The target was an archaeal DUF4258 domain-containing protein. Its site combined a helical face with neighboring strands and a loop, and the binder was an 80-residue helical miniprotein.

Target sequence: MNYKDKVIGKFKKYDKIEIIITAHAKVQAEYRGISTDEIIENILNPKRLYYAGKQESSNIYEEKYDCYFGYSKTQCHRYVLAINRHCIVCTVIKVNRRWQREVEKRYERL

Starting binder: NKEEEIVEEIKEKVRKVMLDVSEKVKKGEEPDVKEAAKKFKDLDKEAVSAFKDIGIAEFDGEEIFDELRDEVFEKLEKLQ

Backbone model:
Amino acid sequence: MNYKDKVIGKFKKYDKIEIIITAHAKVQAEYRGISTDEIIENILNPKRLYYAGKQESSNIYEEKYDCYFGYSKTQCHRYVLAINRHCIVCTVIKVNRRWQREVEKRYERL
Amino acid sequence: NKEEEIVEEIKEKVRKVMLDVSEKVKKGEEPDVKEAAKKFKDLDKEAVSAFKDIGIAEFDGEEIFDELRDEVFEKLEKLQ
């Protein structure tokens, strides 16, 4: 199930200061050459958001989403977001391969 | 086989880098993000070289290494 529209609705409620990037995500971003400004821009202006898959969360007060921001058929940014009062960027991955069919297989089955 | 041995060795090294970052955060210390990212860049080079040494024409070892890091990061994130 694609949660893109739900997640976009949640993003509209955040401002820049409410987006928190974890130490792990900062390391991943630094390694990939992705600035924190680019991550924040993709969240606040999510025109690149192609797919959002819901993940299990250990906290009933948070929702966890695996968000795919498309740059081309062979490149996307994948951010795992824990959404509560703040938007926490837990994981930052730069995917440099054909990704759209793979994400549909991951989240489209019953 | 040799491919699986290379994969497992690289996964272990990535795991150690991220455990060090996690331990510093637990202690309230500021982890050195640039140093950790440099270690990942060095591990990328190591993986590409290791695949070449066993005759794999892996011109895009970055893609394989990306999958390995994705897998390891997901596991470490769940441990926190």
């Amino acid at each position: 199930m694609n949660y893109k529209d739900k997640v976009i609705g949640k993003f509209k409620k955040y401002d820049k200061i409410e987006i928190i990037i974890t130490a792990h995500a900062k390391v991943q971003a630094e390694y990939r050459g992705i600035s924190t400004d680019e991550i924040i821009e993709n969240i606040l202006n999510p025109k690149r958001l192609y797919y959002a898959g819901k993940q299990e969360s250990s906290n009933i007060y948070e929702e966890k989403y695996d968000c795919y921001f498309g740059y081309s058929k062979t490149q996307c940014h994948r951010y795992v977001l824990a959404i509560n009062r703040h938007c926490i960027v837990c994981t930052v991955i730069k995917v440099n391969r054909r990704w759209q069919r793979e994400v549909e297989k991951r989240y489209e089955r019953l | 086989n040799k491919e699986e041995e290379i994969v497992e060795e690289i996964k272990e090294k990535v795991r150690k880098v991220m455990l060090d970052v996690s331990e510093k955060v637990k202690k309230g210390e500021e982890p050195d993000v640039k140093e950790a990212a440099k270690k990942f860049k060095d591990l990328d080079k190591e993986a590409v070289s290791a695949f070449k040494d066993i005759g794999i024409a892996e011109f895009d070892g970055e893609e394989i290494f990306d999958e390995l890091r994705d897998e390891v990061f997901e596991k470490l994130e769940k441990l926190q």

At the start, binder helices 1 and 2 lay against target His24, Val27, Glu30 and Tyr31, while helix 3 reached target Gln28, Arg32 and Arg97. All structures and binding outcomes here were computed, not measured.

## Mutant 1

Predicted binding after Arg69Ala/Phe73Asp was stronger, and this mutant became the baseline. On helix 3, Ala69 removed a positive charge beside target Arg32. Asp73 kept phenylalanine's contact with target Gln28, adding a hydrogen bond to it and a salt bridge to Arg32. Binder Asp70 also replaced Asp66 as a partner of Arg32. Better charge matching probably helped, although neither swap was tested alone.

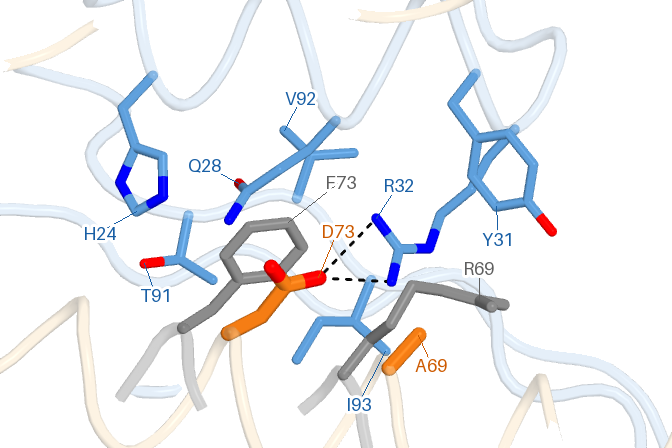
Arg69Ala/Phe73Asp near target Gln28, Tyr31 and Arg32, with old side chains gray, new ones orange and target residues blue. These views use one predicted model apiece and draw its polar contacts as dashes; the discussion ignores those that don't recur across predictions.

## Mutant 2

Glu77Lys/Gln80Ile seemed unfavorable to modelled binding and was dropped. Lys77 turned a salt bridge with target Lys64 into a like-charge pairing, while Ile80, at the binder's tip, lost hydrogen bonds to target His24 and the Cys90 backbone. The binder also shifted position. Either swap could have been responsible.

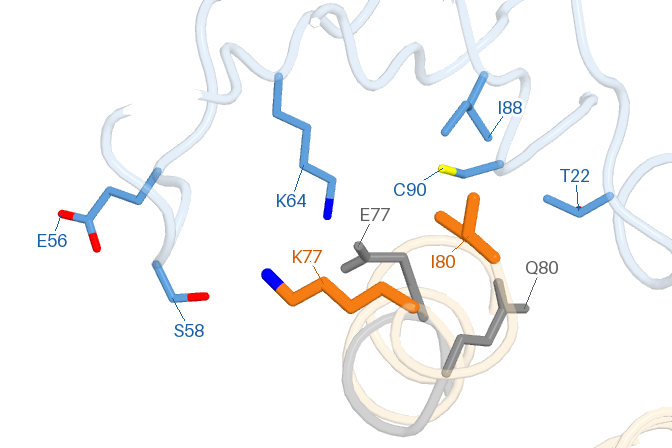
Glu77Lys/Gln80Ile near target Lys64 and Cys90, with the old binder overlaid on the new pose.

## Mutant 3

The Asp70Asn mutant showed greatly improved predicted binding and became the baseline. Asp70 had formed salt bridges with target Arg32 and Arg97. Asn70 hydrogen-bonded to Arg32, stayed against target Ile93 and gained a hydrogen bond to the target's Lys94 backbone. An amide can donate to a backbone carbonyl, as a carboxylate cannot, which may explain the gain.

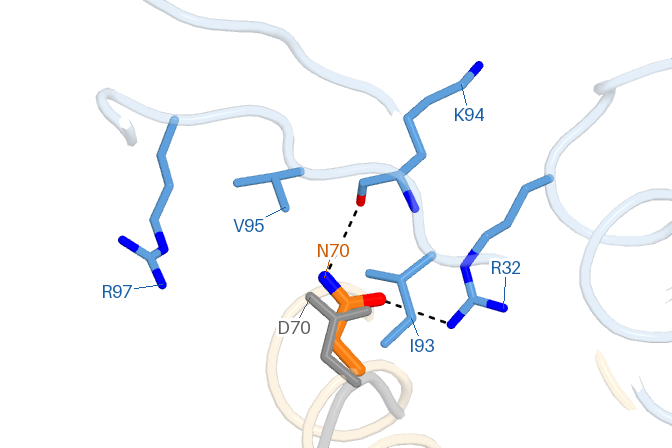
Asp70Asn near target Arg32, Ile93, Lys94 and Arg97.

## Mutant 4

Computed binding after Phe40Leu was stronger, so the swap joined the baseline. On helix 2, Phe40 had touched target Val27 and Tyr31, whereas leucine touched only Tyr31. The smaller side chain may have fitted more comfortably, but the contacts alone did not explain the improvement.

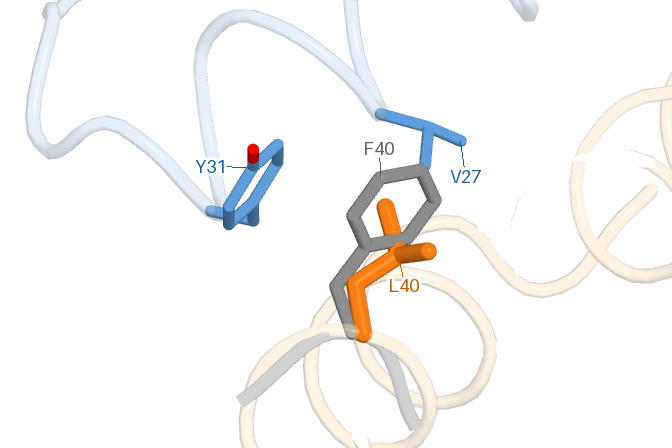
Phe40Leu beside target Val27 and Tyr31.

## Mutant 5

Asp66Glu appeared inconsequential for predicted binding and was not kept. Aspartate already hydrogen-bonded to target Asn96. The longer glutamate added packing and a backbone hydrogen bond with that loop residue, perhaps offset by the cost of ordering a more flexible side chain.

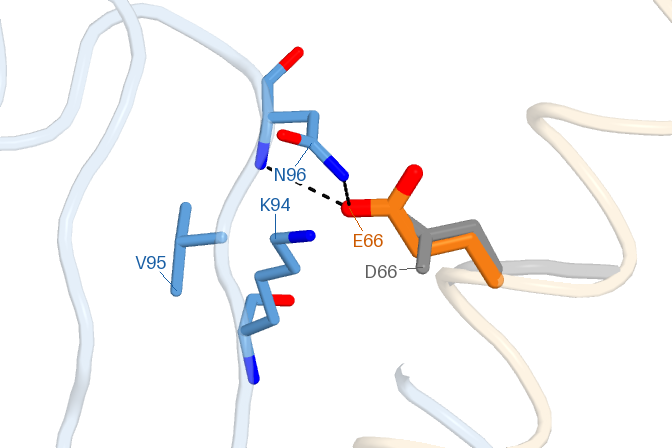
Asp66Glu beside target Lys94, Val95 and Asn96.

## Mutant 6

The Asp60Glu/Glu77Trp mutant showed reduced modelled binding and was discarded. Binder position 60 made no lasting target contact in either form. Trp77 lay against target Gln55, Val80 and Thr91, giving up glutamate's bonds to Lys64 and Thr91. The bulky ring was the likelier cause, though it was not isolated.

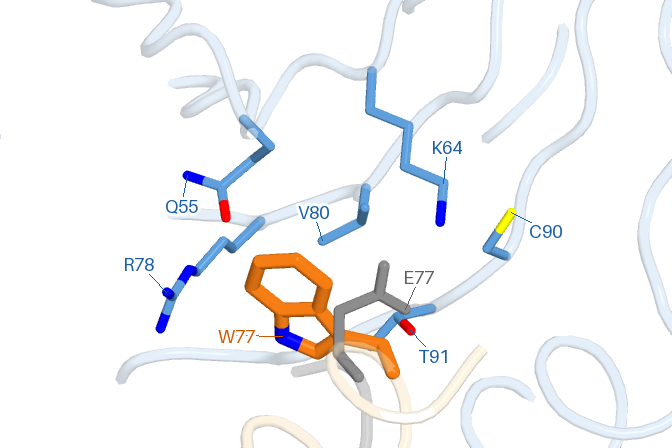
Glu77Trp among target Gln55, Lys64, Val80 and Thr91.

## Mutant 7

Predicted binding after Leu40Ala was much weaker, so leucine stayed. Alanine still touched target Tyr31, but binder Phe65 lost its contact with that ring while Ala69 and Asp73 gained theirs. A methyl group probably left this hydrophobic cluster underfilled.

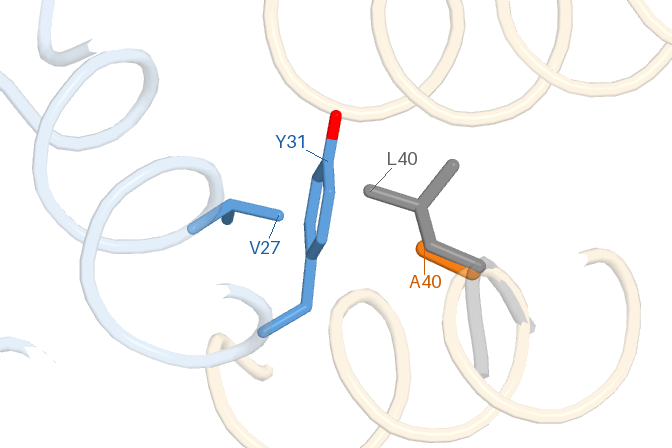
Leu40Ala beside target Val27 and Tyr31.

## Mutant 8

Placed in the baseline, Ala69Leu/Asn70Asp seemed highly unfavorable to computed binding and was rejected. Alanine had only grazed target Arg32, whereas Leu69 packed against it and Tyr31. Asp70 regained a salt bridge to Arg32 but lost the bond to the target's Lys94 backbone. That loss plausibly contributed, leaving leucine's own effect unknown.

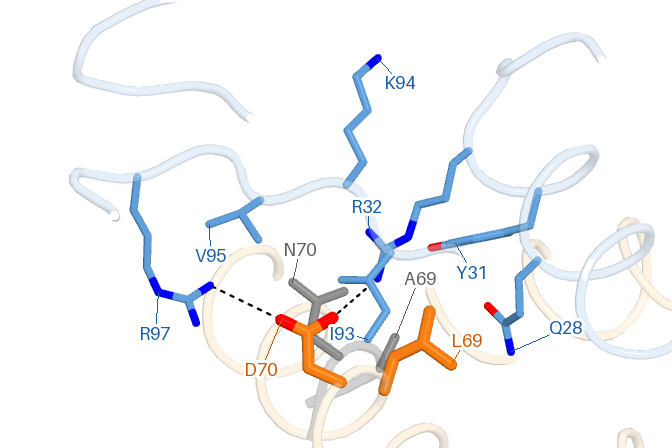
Ala69Leu/Asn70Asp near target Tyr31, Arg32 and Lys94.

## Mutant 9

The Glu77Gln mutant showed essentially unchanged predicted binding, and Glu77 remained. Glutamine lost the salt bridge to target Lys64, but still touched Val80 and Thr91 and hydrogen-bonded to Gln55. The negative charge therefore looked dispensable when a similarly sized polar group replaced it.

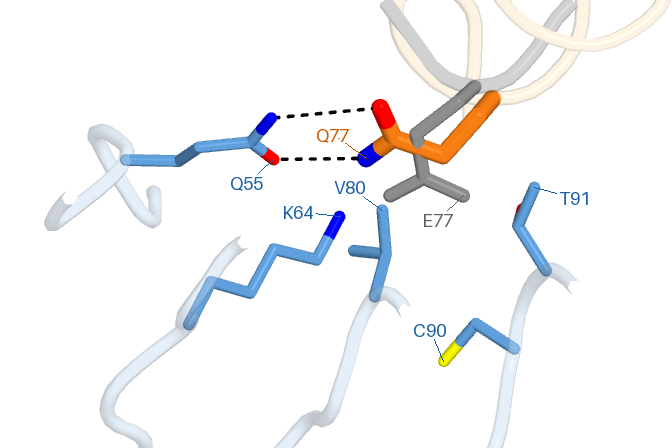
Glu77Gln among target Gln55, Lys64, Val80 and Thr91.

## Mutant 10

Modelled binding after Asp73Thr was far weaker, and the baseline stood. Threonine still touched target Gln28 but lost the hydrogen bond to it, the Arg32 salt bridge and the Ile93 contact. Binder Asn70 also lost its backbone partner, suggesting that Asp73 helped position this stretch of helix 3.

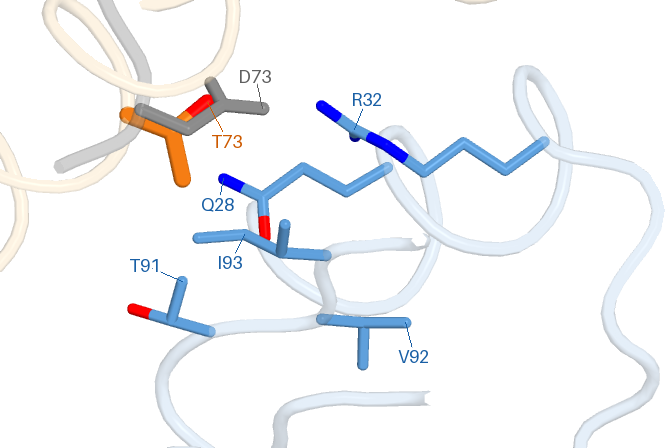
Asp73Thr near target Gln28, Arg32 and Ile93.

## Mutant 11

Asn70Asp alone appeared strongly unfavorable to predicted binding and was dropped. Salt bridges to target Arg32 and Arg97 returned, while the Lys94 backbone bond disappeared. This mirrored mutant 3 and suggested that a well-placed donor mattered more here than charge, despite the basic surroundings.

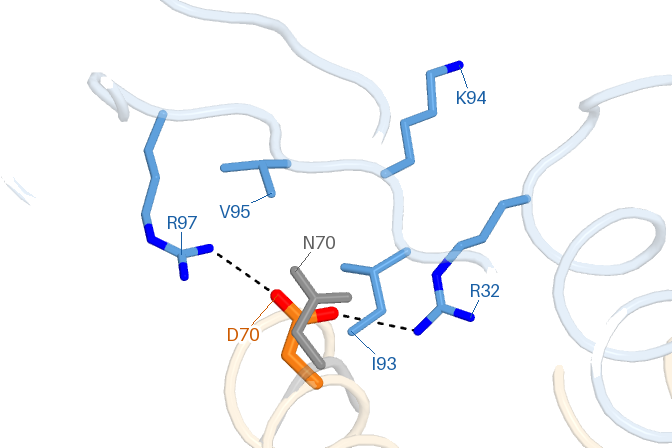
Asn70Asp near target Arg32, Lys94 and Arg97.

## Mutant 12

The Asp66Glu/Asn70Asp mutant showed reduced computed binding and was not adopted. Asp70 again lacked the bond to target Lys94, while Glu66 contacted target Asn96 and added a salt bridge to Arg97. The setback was smaller than with Asn70Asp alone, so Glu66 may have partly compensated.

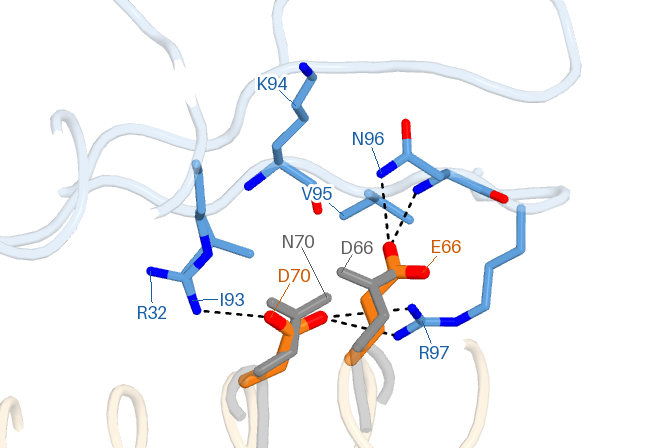
Asp66Glu/Asn70Asp near target Arg32, Lys94, Asn96 and Arg97.

## Mutant 13

Predicted binding after Val33Leu was weaker, so valine stayed. On helix 2, leucine kept the contacts with target Lys26 and Val27 and also reached Ala23. The contacts did not account for the decline, though the larger side chain may have crowded the target helix.

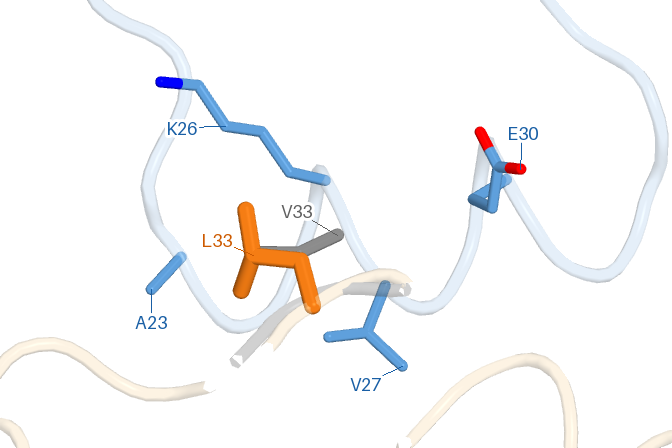
Val33Leu against target Ala23, Lys26 and Val27.

## Mutant 14

Asp73Asn seemed very unfavorable to modelled binding and was discarded. Asparagine only brushed target Gln28 and lost the contacts with Arg32 and Ile93, while binder Asn70 again let go of target Lys94. Since the two side chains are similar in shape, position 73 probably depended on its charge.

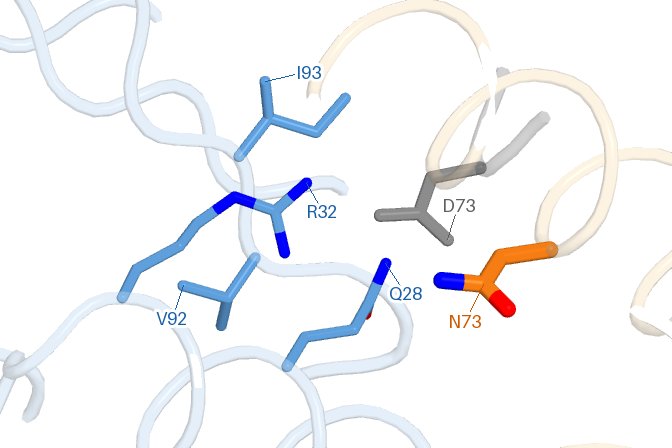
Asp73Asn near target Gln28, Arg32 and Ile93.

## Mutant 15

The Glu67Asp mutant showed about the same predicted binding and was not carried forward. The shorter acid no longer packed against target Arg97 but kept the salt bridge, suggesting that the packing contributed little.

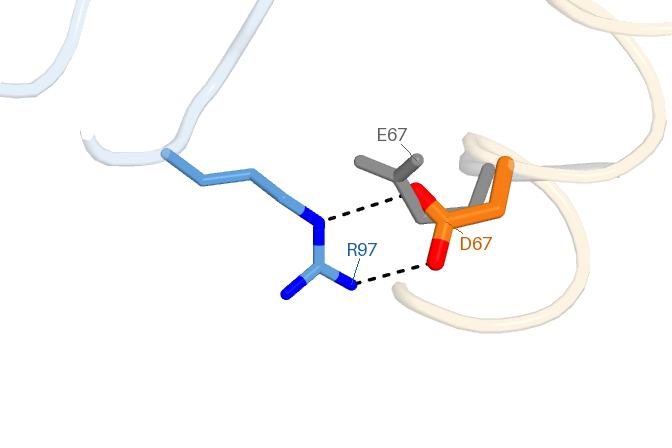
Glu67Asp beside target Arg97.

## Mutant 16

Computed binding after Glu74Tyr was much weaker, and glutamate was retained. Tyrosine traded salt bridges with target Arg78 and Arg106 for packing and a hydrogen bond with Gln55. Binder Glu77 also lost its hold on target Val80 and Thr91. A neutral ring apparently could not replace an acid serving two arginines.

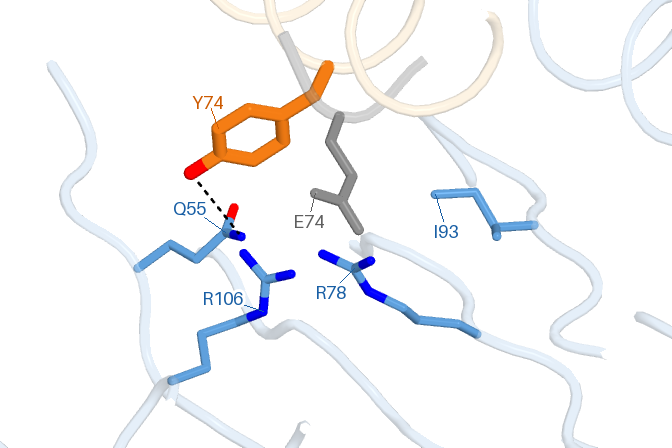
Glu74Tyr among target Gln55, Arg78 and Arg106.

## Mutant 17

Val33Ala/Ala69Thr appeared unfavorable to predicted binding and was dropped. Ala33 still touched target Lys26 and Val27, and Thr69, much like alanine, made only glancing contact near target Arg32. Thinner packing at 33 or threonine's poorer helix propensity could have contributed, but the contacts did not settle it.

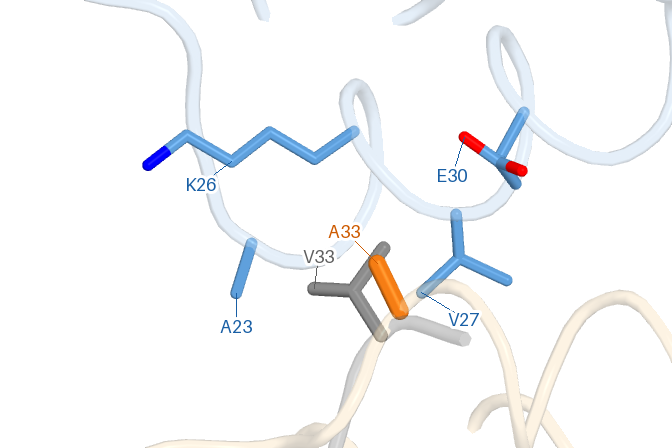
Val33Ala against target Lys26 and Val27.

## Mutant 18

The Met18Thr mutant showed sharply reduced modelled binding and was rejected. From helix 1, methionine had spanned target His24, Val27 and Gln28, whereas threonine reached only His24. The short, branched side chain probably left too much of that surface uncovered.

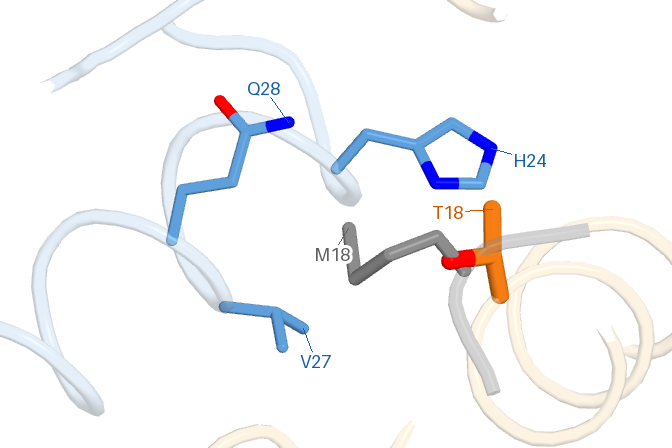
Met18Thr beside target His24, Val27 and Gln28.

## The resulting design

The best design was mutant 4, carrying Arg69Ala/Phe73Asp, Asp70Asn and Phe40Leu. Its predicted binding was far better than the starting binder's, and its interface was modelled with confidence.

Final binder: NKEEEIVEEIKEKVRKVMLDVSEKVKKGEEPDVKEAAKKLKDLDKEAVSAFKDIGIAEFDGEEIFDELANEVDEKLEKLQ

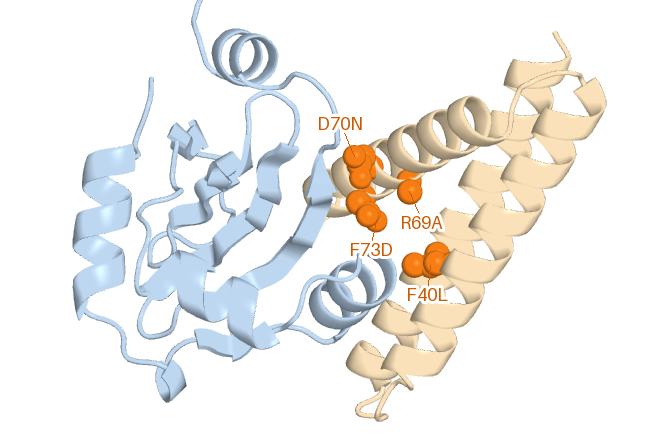
The final complex, with the target pale blue, the binder pale orange and side chains changed from the start as orange spheres.

## What the target wanted

On binder helix 3, the predictions favored precisely placed polar groups: aspartate at 73 for target Gln28 and Arg32, asparagine at 70 for the target's Lys94 backbone, and glutamate at 74 for target Arg78 and Arg106. Binder positions 66 and 67 accepted either acid, and 77 accepted glutamate or glutamine. Alanine was retained at 69, though that position was never tested alone.

Against the target helix, the predictions favored hydrophobic binder side chains of the appropriate size: a long methionine at 18, valine at 33, and leucine over both phenylalanine and alanine at 40.

They argued against neutral replacements at 73 or 74, aspartate at 70, and short side chains at 18 or 40. Paired swaps also suggested avoiding positive charges near target Arg32 and Lys64, and a bulky ring at binder position 77.